Designing a minibinder against the protease Prp

An asparagine sits among the largely nonpolar side chains of a helical surface on the target, offering a binder both an amide for hydrogen bonding and a face to pack against. The target is the ribosomal processing cysteine protease Prp from Porcincola intestinalis, and the binder is a helical protein of 78 residues. All structures and outcomes here come from computation, not from experiment.

Target sequence: MIRIQLYKSGDDFLGFECKGHAGAGDGEYDLICNSVSVLTINTANAIESLTETAFSEEEKPEGGYLKVVLSSPKDHDAQLLMRAMVLGLEQIAGNYPDYIRIQKREVNP

Starting binder: GKIDLSGFSDEALIFGAAFSVFLYVLLKGEDPDDEEAVRRALSQFYPEDSVERVFSDPELLRTVIRMARRAYEAARNS

In silico complex, binder last:
């Protein structure tokens, strides 16, 4: 089970935490894990290379864990990229509800 | 760091490449049907070998472009 937490404040996504997206050699599960890894890692890379928004990043050495928290979540481009990522993750979760769960969490300053 | 697609199935590769093209053209305001823009987008996120895997297979490239265009239109129409 892939578990995703999306950190929100109103309409803004402040960051996310993704767990369990390391493949296990199980065909369909590995495909979904790779897709989730692409969505999350590429969004972080896009924020880094295509915007001026900084973020903190936490990974675990064993894999299957990624946490990203934006330093400047009010940036329009960063929010556009975050919303694009969320659209992709929600589509996967809708198609594969037994493999992935998304939870949105309101974060107070 | 860039994701290496060399171990990905064609399905996972198509999804990853299309998402990367989508992110790039969304921010740059470029056309997802422009193959030069697609190459620039993929080069932003993937090593050269992965980019050439997509461009050496016309069916993969066409599918990547189609998926990126659909995502782009969906994002603009929401």

That asparagine is target N42. At the start, binder S20 and Y46 hydrogen-bond to it, while binder F19 and F45 lie against it. The binder's first helix supplies most of the remaining packing. Each step mutates the template, meaning the best design so far, and is compared with it. Mutations always refer to the binder.

1. F8N with F15P gives a poorer predicted binder. In the template, loop residue F8 covers target N34 and V38, and F15 in helix 1 meets target S35, L39 and I92. The mutant cannot be placed reliably on the target. Removing both rings and putting proline in a helix could each contribute.

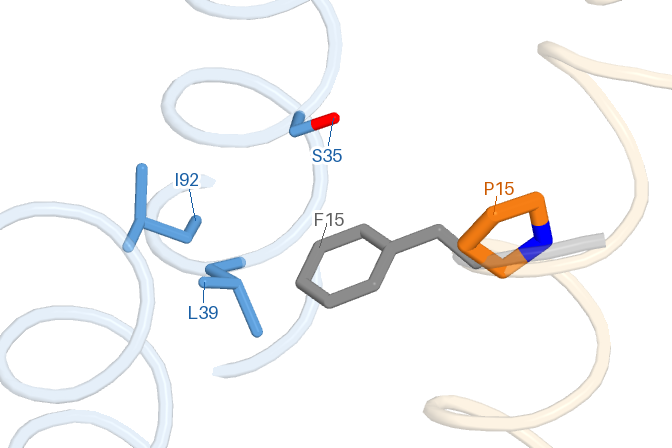
F15P beside target S35, L39 and I92, with the old side chain gray, the new one orange and target residues blue. In every panel, a dashed line is a polar contact in that particular model; the text counts only contacts that most of the models share.

2. S78Q is predicted to be neutral. Neither serine nor glutamine holds a lasting target contact from the binder's C-terminus, and the template keeps serine.

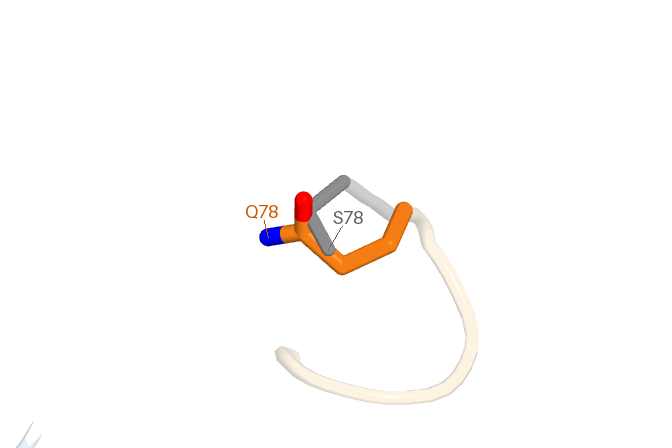
S78Q, with no target residue near enough to draw.

3. F45V is a predicted loss. From helix 2, the phenylalanine spreads over target N42, N45 and A46, whereas the valine variant yields no trustworthy model of the complex. A short, branched side chain probably cannot span this patch.

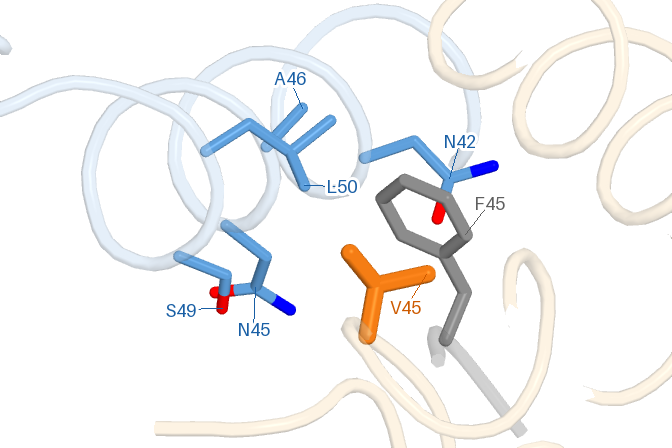
F45V with target N42, N45, A46, S49 and L50.

4. F22M is predicted to be beneficial and enters the template. Both side chains rest on target A84 from helix 1, so the contacts do not explain the gain. Flexible methionine may simply fit more easily than a rigid ring.

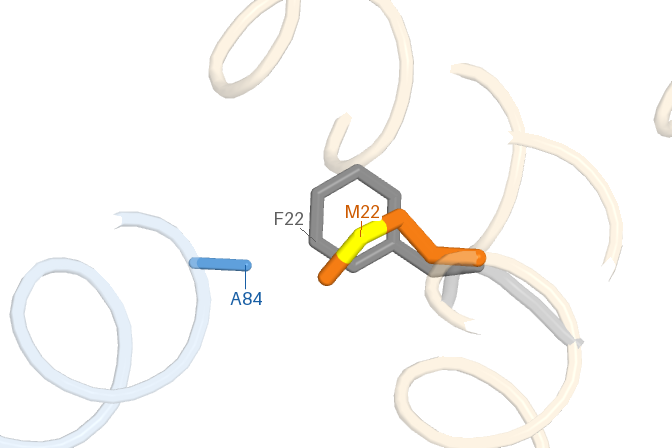
F22M next to target A84.

5. L23M with L27V makes a better predicted binder, and both are carried forward. In helix 1, L23 reaches only target L81, while M23 also reaches T43, A84 and M85. Binder V27 keeps the leucine's partners, target L50, D77 and L81. Nearby, binder F15 and F19 gain target G88, although F19 slips from A84 and M85. Methionine's reach is an attractive explanation, but neither mutation is tested alone.

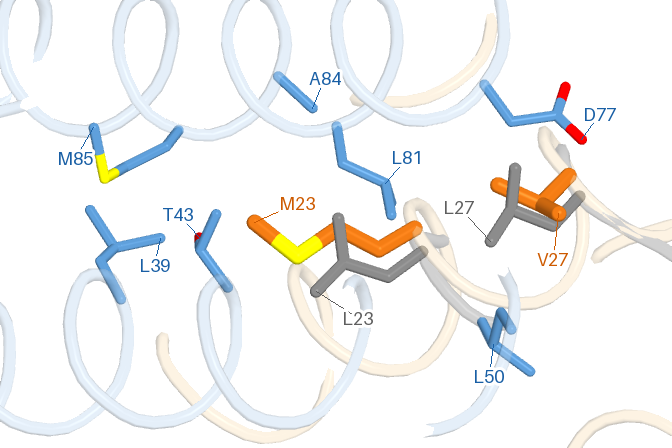
L23M and L27V among target L39, T43, L50, D77, L81, A84 and M85.

6. Y24K is predicted to be strongly deleterious. The helix 1 tyrosine lies against target L50, and with lysine the binder's placement becomes uncertain. A flexible, charged side chain is probably a poor substitute for a ring beside leucine.

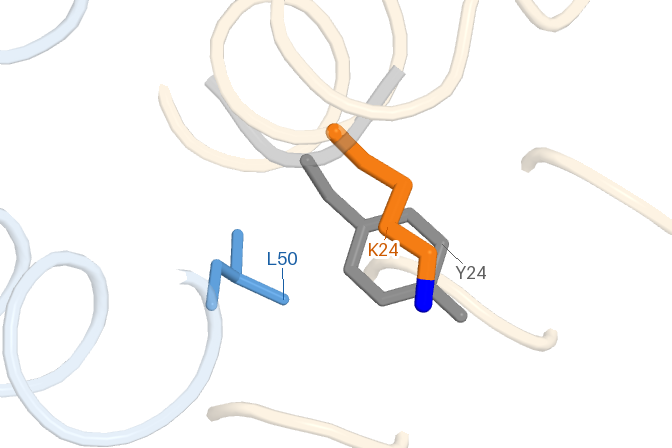
Y24K beside target L50.

7. A75V brings a predicted gain and is kept. In helix 4, alanine only grazes target L87, while valine settles against target A84. Its extra methyl groups plausibly close a gap between this helix and the target.

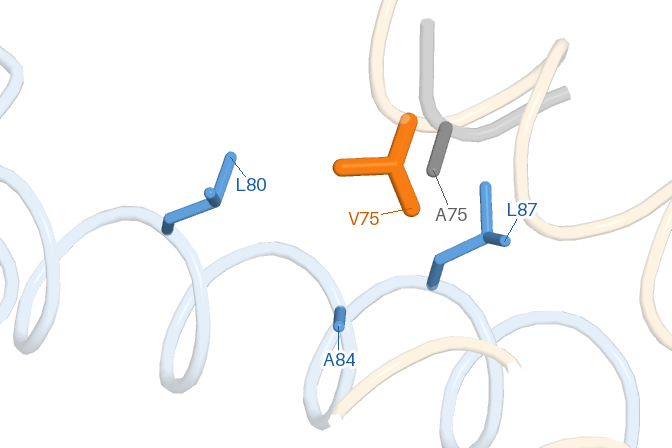
A75V with target L80, A84 and L87.

8. M22A with Q44E is predicted to be beneficial, and the pair joins the template. Alanine gives up methionine's contact with target A84. In helix 2, glutamate preserves glutamine's hydrogen bond to target S49, and elsewhere binder S78 gains one to target R83. A charged acceptor or reduced crowding might help, but the two effects cannot be separated.

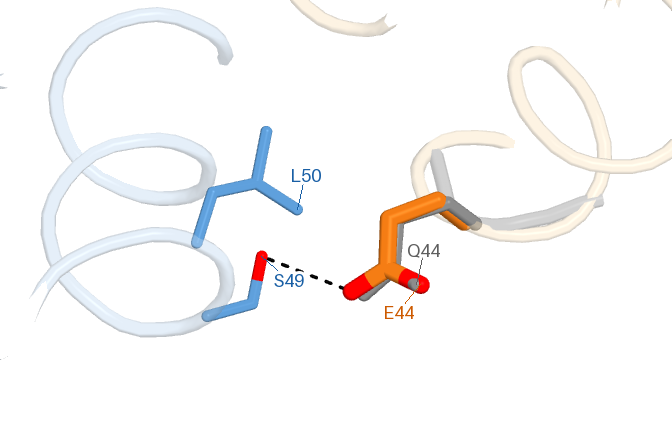
Q44E near target S49 and L50.

9. F45H gives a much poorer predicted binder. Histidine still lies on target N45 but leaves N42 and A46. It hydrogen-bonds to target S49, while binder E44 loses its own bond there and binder V75 leaves target L87. The new polar contact apparently does not repay the lost packing.

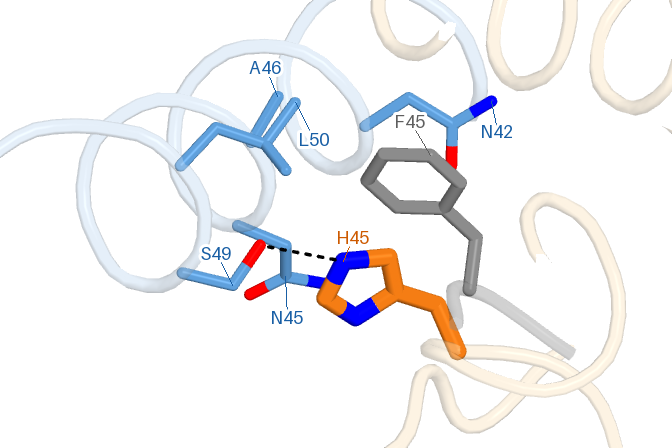
F45H with target N42, N45, A46, S49 and L50.

10. F19A with V75L is a large predicted loss. In this template, F19 in helix 1 covers target L39, A84 and G88, whereas alanine merely brushes L39. Binder L75 packs against target R83, A84 and L87 but lacks valine's backbone hydrogen bond to R83. A cavity left by the ring is a likely cause, though the leucine may contribute.

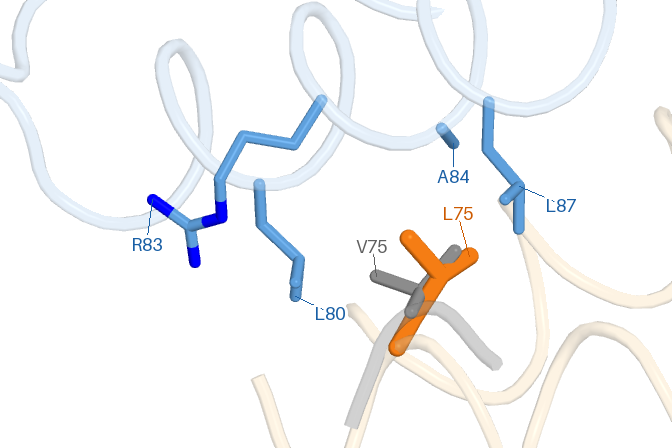
V75L beside target L80, R83, A84 and L87.

11. Y24G is predicted to be highly deleterious. Glycine removes the side chain that covers target L50, and no dependable complex emerges. Glycine may also loosen the helix, but the similar result with lysine points toward the missing ring.

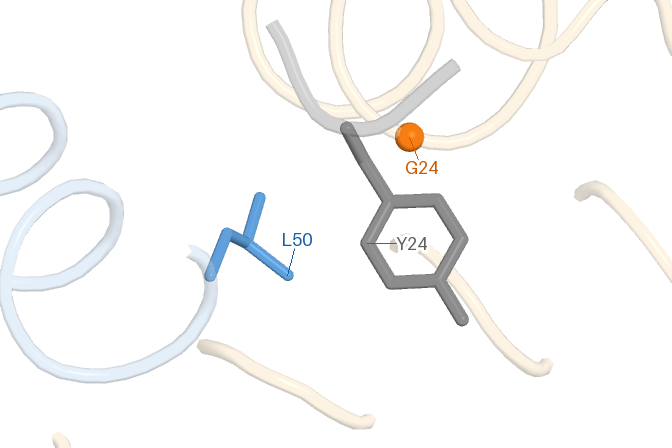
Y24G next to target L50.

12. E44L leaves predicted binding about unchanged, so glutamate stays. Leucine trades the hydrogen bond to target S49 for packing against target S49 and L50. This spot seems to accept either kind of interaction.

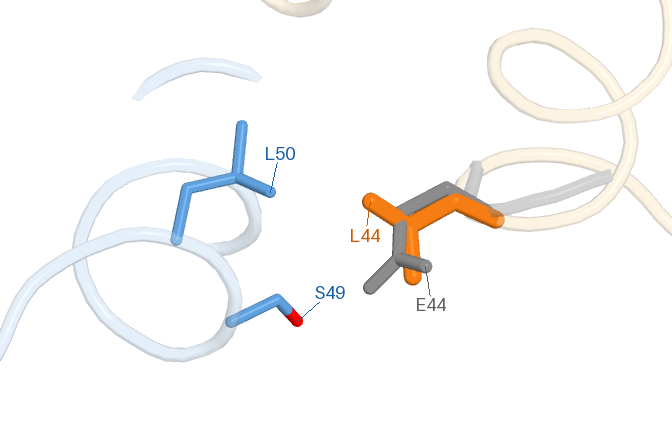
E44L with target S49 and L50.

13. F45M makes a far poorer predicted binder. Of the ring's partners, methionine retains only target A46, and the hydrogen bond from binder E44 to target S49 disappears. Hydrophobicity alone appears insufficient here, which suggests that the broad, flat shape matters.

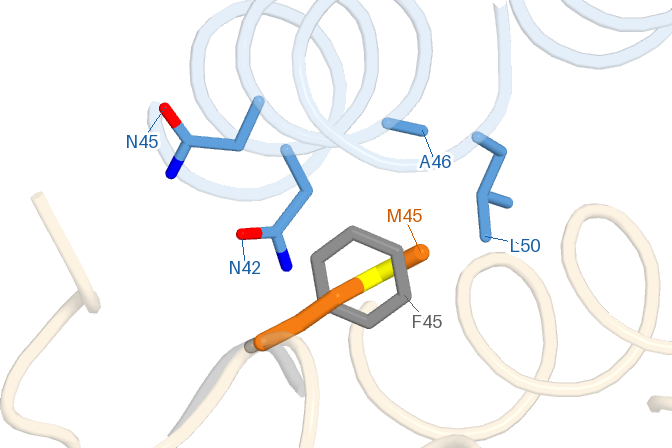
F45M near target N42, N45, A46 and L50.

14. V27A causes a large predicted loss. Valine sits against target L50, D77 and L81, while the alanine variant has no convincing bound arrangement. Since leucine and valine both reach these residues, a lone methyl group is probably too short.

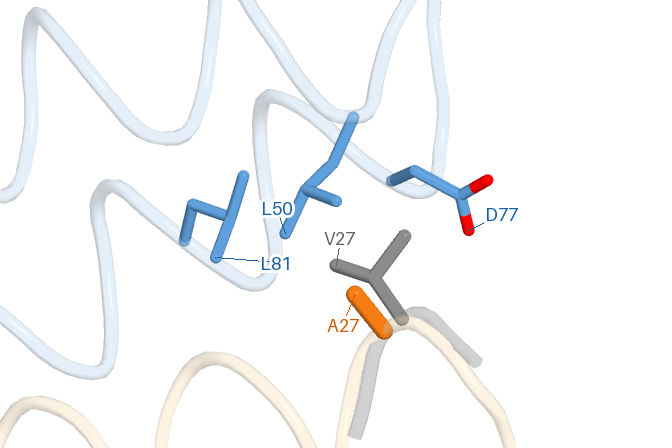
V27A with target L50, D77 and L81.

15. L26F with V27F is predicted to be strongly deleterious. In helix 1, L26 skims target L80, and V27 occupies the patch of target L50, D77 and L81. The mutant's contacts are too uncertain to describe. Adjacent rings may overcrowd this end of the helix, and either could be responsible.

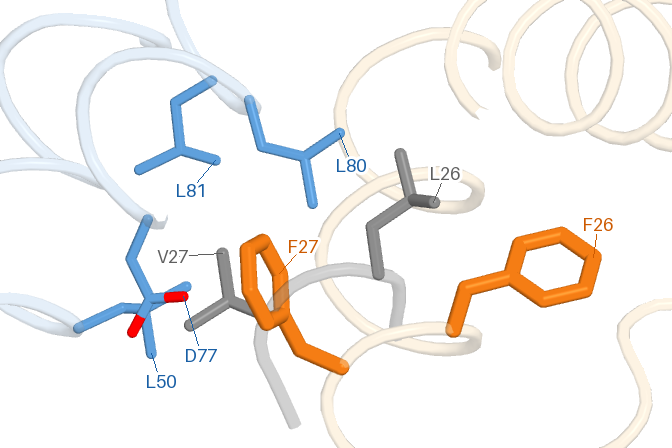
L26F and V27F among target L50, D77, L80 and L81.

16. A12E with M23L yields a poorer predicted binder. Where A12 in helix 1 hardly reaches the target, glutamate packs against target L31 and N34 and hydrogen-bonds to N34. Binder L23 meets target N42 and L81 but gives up T43, A84 and M85, and binder F15 and F19 lose target G88. This partial reversal of step 5 supports a role for methionine without isolating it.

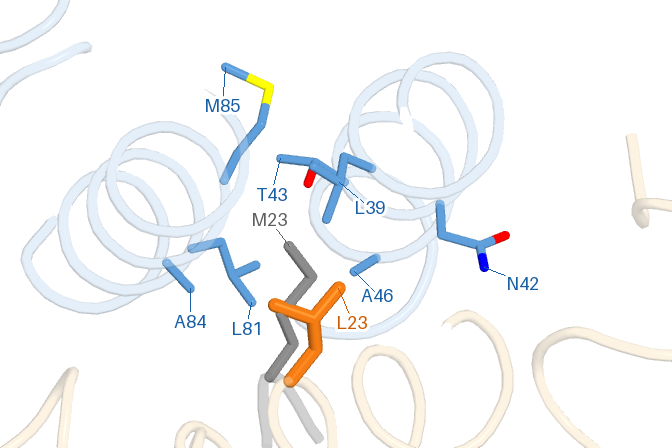
M23L with target L39, N42, T43, A46, L81, A84 and M85.

17. L26F with E44M produces a large predicted loss. Binder F26 now rests on target L80, and M44 exchanges the hydrogen bond to target S49 for packing on A46, S49 and L50. The added contacts do not explain the result. Suspicion falls on L26F, since E44L is neutral and step 15 shares the mutation, but this remains an inference.

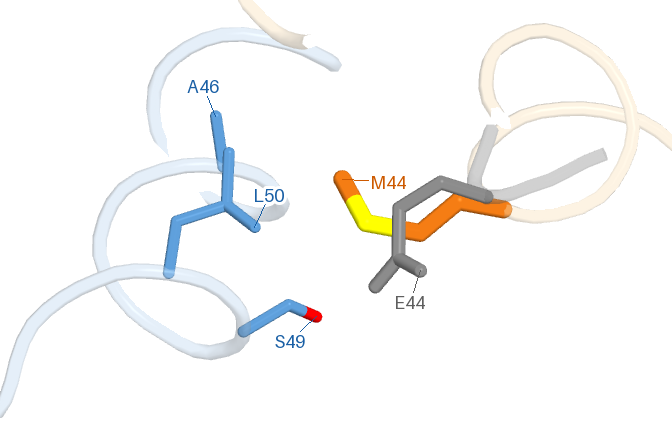
E44M beside target A46, S49 and L50.

18. I3L is predicted to be deleterious. From the N-terminal loop, isoleucine touches target V38 and I41, while leucine keeps only V38. The side chains are isomers, so the position of the branch probably makes the difference.

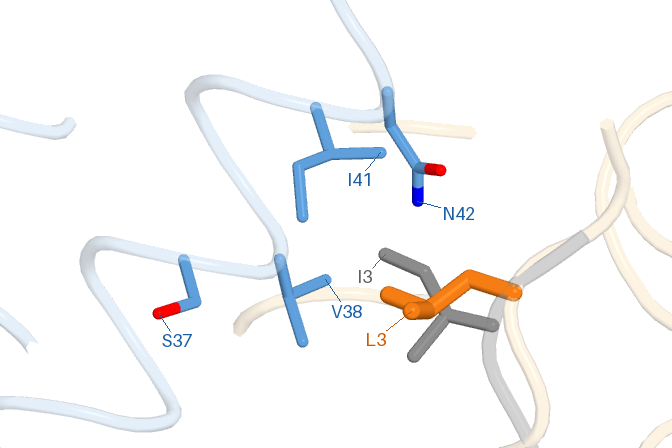
I3L near target S37, V38, I41 and N42.

19. F45N is a much poorer predicted binder. The new asparagine hydrogen-bonds to the target's N45, but the ring's packing across target N42, N45 and A46 is gone. Binder G16 adds a backbone hydrogen bond to target N42, while binder E11 and V75 lose target L31 and L87, respectively. As with histidine, polar bonds seem unable to replace the phenyl ring.

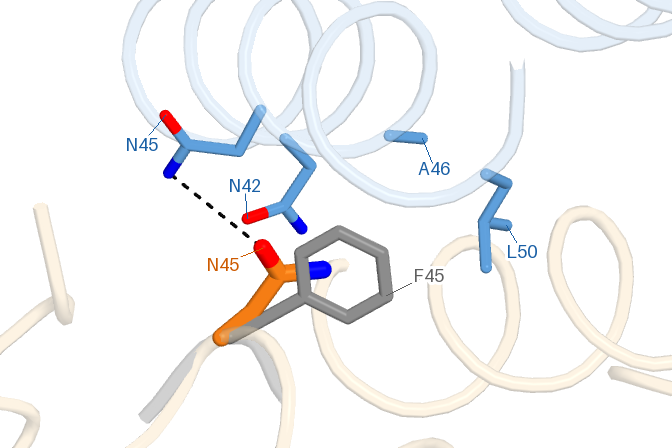
F45N with target N42, N45, A46 and L50.

The best design is the template from step 8. It carries F22A, L23M, L27V, Q44E and A75V relative to the start, and is a far better predicted binder with a confidently modelled interface.

Final binder: GKIDLSGFSDEALIFGAAFSVAMYVLVKGEDPDDEEAVRRALSEFYPEDSVERVFSDPELLRTVIRMARRAYEAVRNS

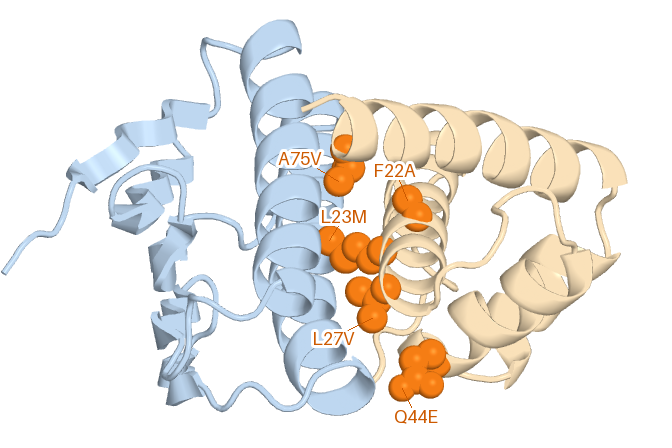
The final complex, with the target pale blue, the binder pale orange and side chains that differ from the start as orange spheres.

The predictions favor a closely fitted hydrophobic face on binder helix 1. Aromatic F15 and F19 cover target L39 and G88, long and flexible M23 reaches target T43 and M85, Y24 lays a ring on target L50, and medium-sized V27 meets target L50, D77 and L81. The evidence for binder positions 15, 19 and 23 comes only from paired mutations. Around target N42, the modelled binder keeps hydrogen bonds from S20 and Y46, and phenylalanine at binder position 45 outperforms every replacement tried.

Toward the edges, the predictions favor isoleucine at binder position 3 and valine at 75, accept glutamate or leucine at 44, and need no ring at 22. They argue against removing the rings at 24 and 45 or shrinking 27 to alanine and, less certainly, against adding aromatic bulk at 26 and 27.